# A minibinder interface on the USG-1 protein homolog

On the USG-1 protein homolog (usg) of Azotobacter vinelandii, the binder covered a helical face, where small nonpolar side chains lay among charged ones, and neighbouring loops bearing phenylalanines and glycines. The binder, a 97-residue miniprotein, met this surface with helices 1 and 4. All structures and effects described here were predicted, and none was measured.

Target sequence: MSPAIDIAIVGATGTVGAAIVEILEERDFPVGQLHLLASPASAGKSVSFKGRNLRVKSIEAFDFAQVRLVFFAAGQAVTRQYASQARAAGCMLVDLSGALPLQQAPRVVAEVNPQVLEKLEAPCQVTSPASQVVALALALAPLRPLVRWRHLGVTACLPVSSLGREGVAELARQTTELLNGRPPKPRFFDRQIAFNLLGRVGDSDTAGHTGLERRLVEESRQVLDAPELKISVTCLMAPVFFGDSLSLAVQASQAIDPSAVRAALERAPGLELIEPDDCPTVIGDAVGQDVAYVGRVRTGVDDACELDLWIASDNVRKGSALNAVQLAELLIKQGR

Starting binder sequence: SEDQVLELFYRALRIWFIAFRLMRQGDKEGAIKKLEEAKKIFEEIKRLNPDDPEIKELVKKIDELIEEVKRGDPNALEKVEELLIELFEILYELQES

On binder helix 1, Tyr10, Leu13 and Phe17 gathered around the target's Phe241 and Phe242, while Arg14 paired with target Asp314. On helix 4, Phe88, Leu91 and Tyr92 lay along the target helix from Ala169 to Glu177. Each variant was made from, and compared with, the best design so far, called the parent sequence.

## The target helix and the binder's periphery

Introduced together into the parent sequence, Leu6Trp, Ile85Thr and Gln95Met produced a large loss in predicted binding. Binder Leu6, on helix 1, had grazed target Arg165, Glu166 and Ala169. On helix 4, Gln95 had brushed target Ala169 and Arg173, and Ile85 had no stable contact. The variant could not be placed reliably on the target. Tryptophan may have been too bulky, but its effect was not isolated.

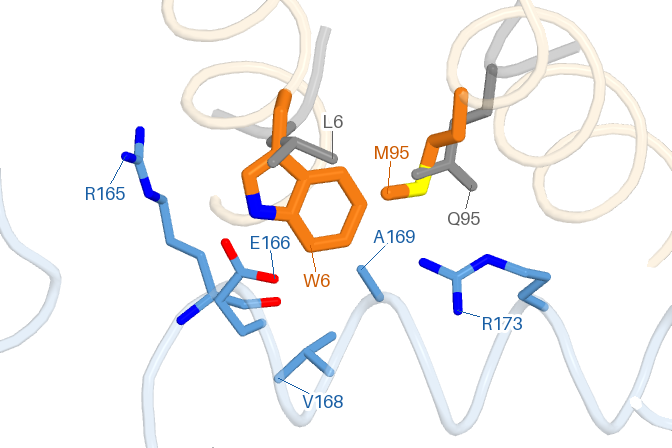
Binder substitutions Leu6Trp and Gln95Met, with old side chains in gray and new ones in orange, beside target Arg165, Glu166, Val168, Ala169 and Arg173 in blue. Throughout, dashed lines are the polar contacts of just the one model drawn; only those that persist from model to model count as bonds in the text.

With Leu6Met and Ile85Tyr, binding was expected to fall far below that of the parent sequence. Binder Met6 found no lasting partner, while Tyr85 reached target Leu179. Contacts shifted along helix 1: Glu7 left target Arg165 and Phe9 left target Val168 and Ala172, while binder Tyr10, Arg14 and Phe20 gained target Ala169, Val316 and Ile283, respectively. The helix may have been seated less favorably.

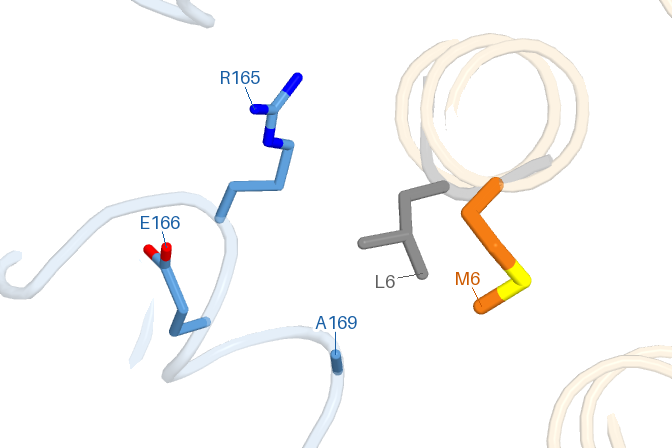
Binder substitution Leu6Met beside target Arg165, Glu166 and Ala169.

For the Asn49Asp variant, modelled binding deteriorated sharply. This binder loop position had no consistent contact with the target in either form, yet helix 1 traded the same contacts as in the preceding variant. The added negative charge presumably acted indirectly, in a way that local contacts did not explain.

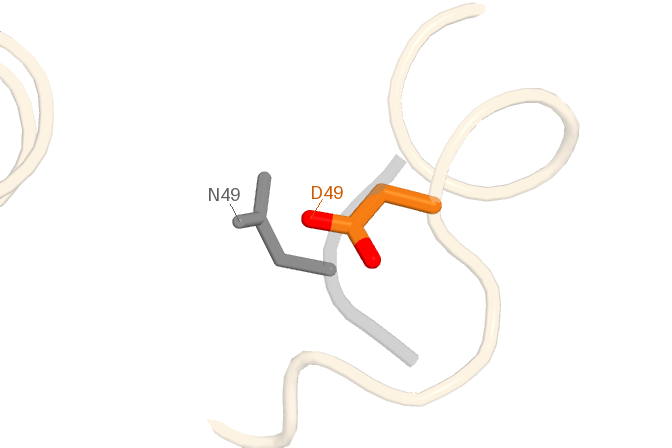
Binder substitution Asn49Asp, with no target residue near enough to be drawn.

Against the target, the form carrying Ala12Phe, Asn49Asp and Leu91Phe was predicted to perform on a par with the parent sequence, which was retained. Binder Leu91 had rested on target Ala169, but none of the new side chains engaged the target. Binder Glu89 gained a hydrogen bond to target Asn180, and binder Phe17 lost target Ile283. One or both new phenylalanines apparently offset the cost of Asp49.

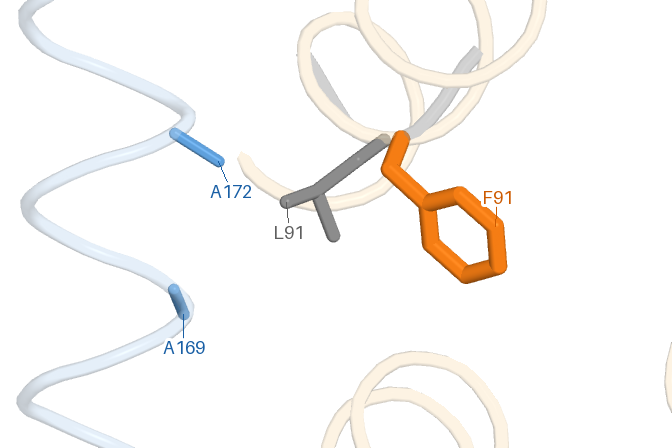
Binder substitution Leu91Phe beside target Ala169 and Ala172.

## The phenylalanine pair and the alanine patch

Placed alone in the parent sequence, Leu13Phe produced a large loss in computed binding. Binder Leu13 had nestled against target Phe241 and Phe242 in the middle of the interface, and no dependable bound arrangement emerged for its replacement. Since both side chains are hydrophobic, shape was the likely problem: a rigid ring may not have fitted the space that leucine filled.

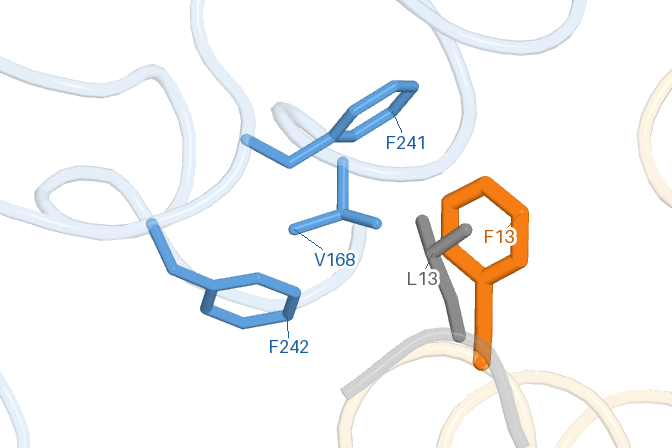
Binder substitution Leu13Phe beside target Val168, Phe241 and Phe242.

Once Asp51Ser and Leu91Phe were introduced, binding was expected to increase relative to the parent sequence. Binder Phe91 covered target Ala172 as well as Ala169, whereas leucine had reached only Ala169. Alanines leave a shallow nonpolar patch on a helix, which can suit a broad ring. Ser51 made no regular target contact, but it removed a negative charge from a binder loop and may also have contributed. Both substitutions entered the parent sequence.

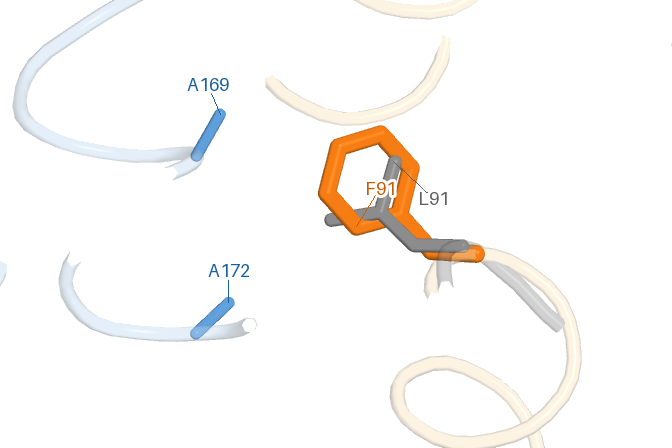
Binder substitution Leu91Phe with target Ala169 and Ala172.

## Around target Asp314

For the Arg14Tyr variant, predicted binding deteriorated. Binder Arg14 had lain against target Phe242 and formed a salt bridge with Asp314. Tyrosine kept the Phe242 contact, touched target Val287 and Val316, and hydrogen-bonded to Asp314. Elsewhere, binder Asp3 gained a salt bridge to target Arg165, and binder Phe91 lost target Ala172. The added contacts seemingly did not repay the loss of the original charge pair, and arginine was kept.

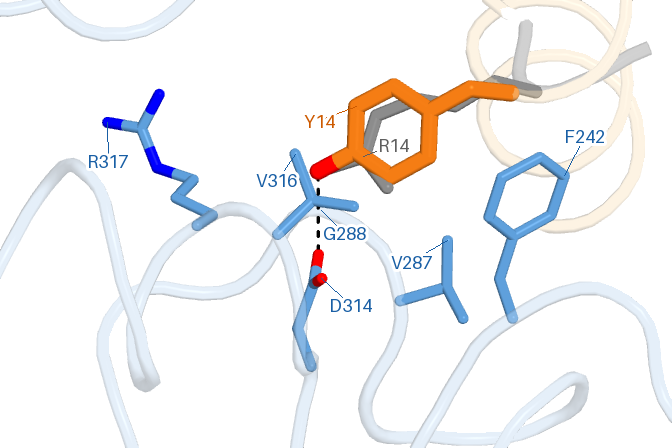
Binder substitution Arg14Tyr among target Phe242, Val287, Gly288, Asp314, Val316 and Arg317.

## The charged flank of the target helix

The form combining Leu6Met, Ala12Phe and Ile85Tyr was computed to bind about as well as the parent sequence and was not adopted. Binder Met6 now settled against target Arg165, Glu166 and Ala169, which leucine had only skimmed. Binder Phe12 stayed out of the interface, Tyr85 brushed target Asn180, and binder Glu89 hydrogen-bonded to that same asparagine. These gains may have been cancelled as binder Phe17 and Phe91 lost target Ile283 and Ala172, respectively.

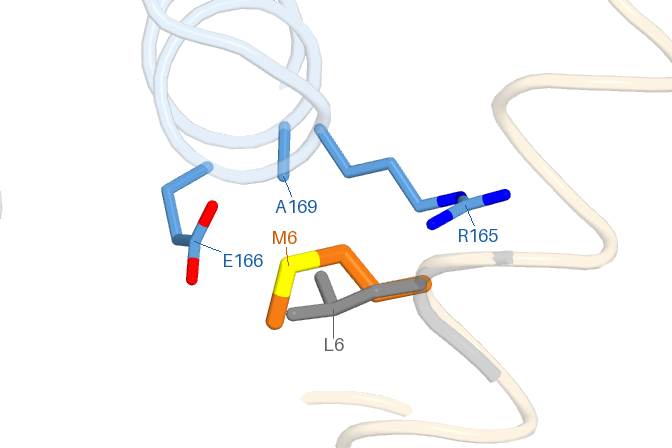
Binder substitution Leu6Met with target Arg165, Glu166 and Ala169.

Added to the parent sequence, Val5Leu and Leu6Met produced no net change in predicted binding and were set aside. Binder position 5, on helix 1, engaged the target in neither form, while Met6 again lay against target Arg165, Glu166 and Ala169. Binder Arg14 and Phe20 picked up target Val316 and Ile283, but binder Phe91 gave up target Ala172. Closer packing at position 6 was evidently not enough in this combination.

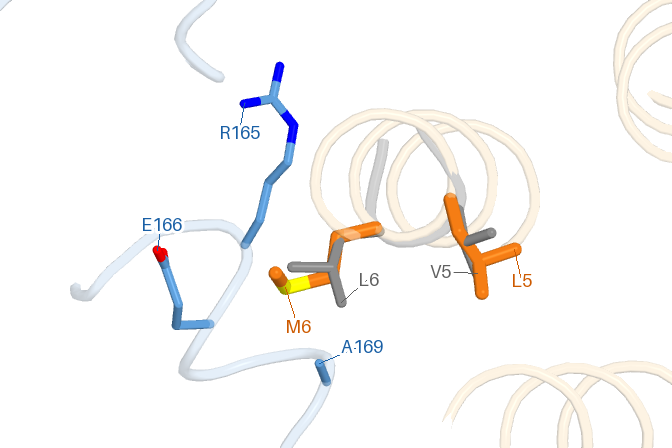
Binder substitutions Val5Leu and Leu6Met near target Arg165, Glu166 and Ala169.

With Leu6Met, Asn49Asp and Gln95Glu, binding was expected to stay level, so the parent sequence stood. Binder Met6 packed as before, and Asp49 remained outside the interface. Where glutamine had made only glancing contact, binder Glu95 formed salt bridges with target Arg173 and Arg187. Target Arg187 also gained binder Glu2 as a partner but lost binder Glu96, so the charge pairing was partly a rearrangement.

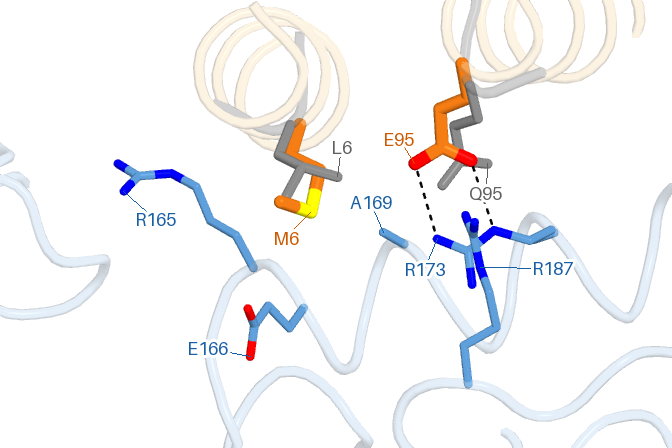
Binder substitutions Leu6Met and Gln95Glu beside target Arg165, Glu166, Ala169, Arg173 and Arg187.

For the variant with only Leu6Met and Gln95Glu, modelled binding improved, and both were carried forward. Flexible Met6 lay along target Arg165, Glu166 and Ala169. Binder Glu95 paired with target Arg173, while binder Glu96 kept target Arg187, giving each arginine its own acidic partner. That pairing plausibly helped, although neither substitution was tested alone. The only sequence difference from the preceding variant was at binder position 49, again marking aspartate there as a liability.

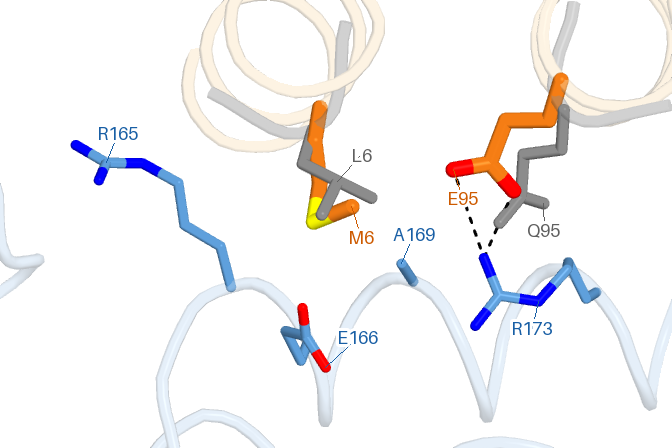
Binder substitutions Leu6Met and Gln95Glu beside target Arg165, Glu166, Ala169 and Arg173.

## The target loop from Ile283 to Gln289

Against the target, the Arg21His form was predicted to match the parent sequence. Arg21, on binder helix 1, had contacted target Gly284, Asp285 and Gln289 and hydrogen-bonded to the backbone of Val287. Histidine stayed against Asp285 and Gln289, and instead bonded to the Gly284 backbone and to Gln289. Binder Ile18 and Phe88 lost target Val287 and Thr175, respectively. The loop seemed to accept either hydrogen-bonding side chain, and arginine remained.

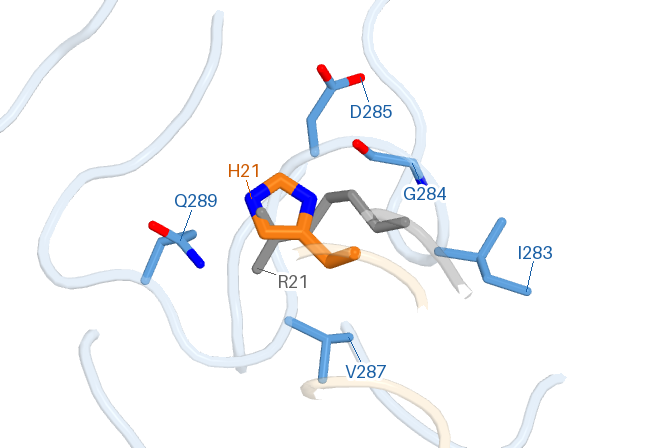
Binder substitution Arg21His beside target Ile283, Gly284, Asp285, Val287 and Gln289.

Introduced into the parent sequence, Arg24Met and Asp52Asn produced a gain in predicted binding, and both were kept. Neither binder position 24, on helix 1, nor position 52, in a loop, held a persistent target contact before or after, and binder Phe88 lost target Thr175. The contacts therefore did not explain the gain. Removing these charges may have influenced the binder's own fold.

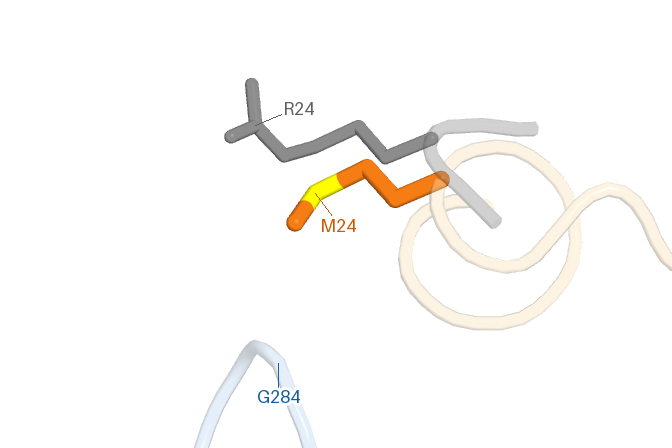
Binder substitution Arg24Met near target Gly284.

## The aromatic contacts of binder helices 1 and 4

Once Tyr10Ser, Phe88Thr and Tyr92Leu were combined, binding was expected to decrease greatly relative to the parent sequence. Binder Tyr10 had spanned target Thr15, Arg165, Val168 and Phe242, whereas serine only hydrogen-bonded to Thr15 and touched Val168. Binder Phe88 had pressed on target Ala172 and Phe241, but threonine scarcely reached Ala172 and Thr176. Binder Leu92 kept target Arg173 and Thr176 but lost Glu177. Binder Phe20, Arg21 and Gln25 also shed contacts with the target loop around Gly284, and binder Asp3 approached the like-charged target Glu166. Lost aromatic surface was the likely cause, though no single substitution could be blamed. None was retained.

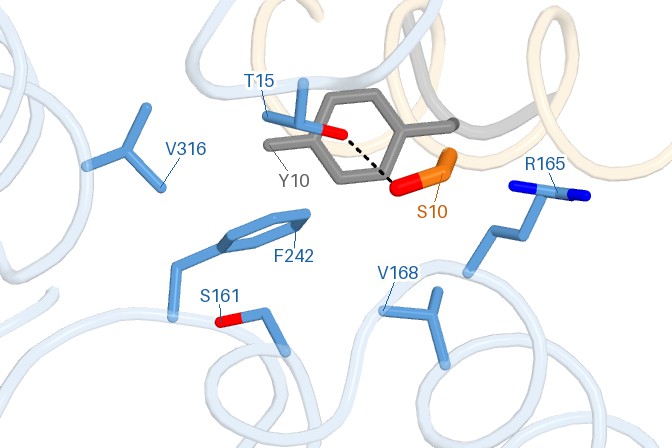
Binder substitution Tyr10Ser among target Thr15, Ser161, Arg165, Val168, Phe242 and Val316.

## The whole interface

The best design carried Leu6Met, Arg24Met, Asp51Ser, Asp52Asn, Leu91Phe and Gln95Glu. It was predicted to bind far better than the starting design, with a confidently modelled interface.

Final binder sequence: SEDQVMELFYRALRIWFIAFRLMMQGDKEGAIKKLEEAKKIFEEIKRLNPSNPEIKELVKKIDELIEEVKRGDPNALEKVEELLIELFEIFYELEES

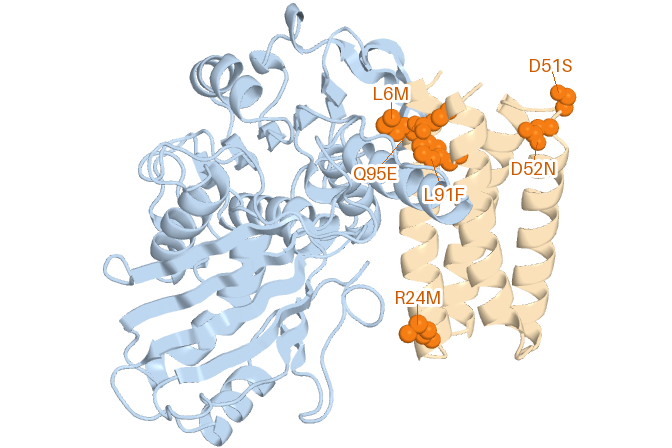
The final complex, with the target in pale blue, the binder in pale orange and side chains that differ from the start as orange spheres.

The predictions favored a hydrophobic center in which binder Tyr10, Leu13, Phe17 and Phe88 surrounded target Phe241 and Phe242, with binder Tyr92 lying along the target helix. Around it they favored complementary charges: binder Arg14 opposite target Asp314, and binder Glu95 and Glu96 opposite target Arg173 and Arg187. Binder position 21 suited a hydrogen-bonding side chain, either arginine or histidine. Binder Met6 and Phe91 fitted beside target Ala169, although each brought a predicted gain only in particular combinations, and neutral residues at binder positions 24, 51 and 52 accompanied gains without direct contacts.

The predictions disfavored phenylalanine at binder position 13, tyrosine at 14 and aspartate at 49. They also weighed against combining Trp6, Thr85 and Met95 in the binder, and against shrinking its aromatic side chains at 10, 88 and 92 together.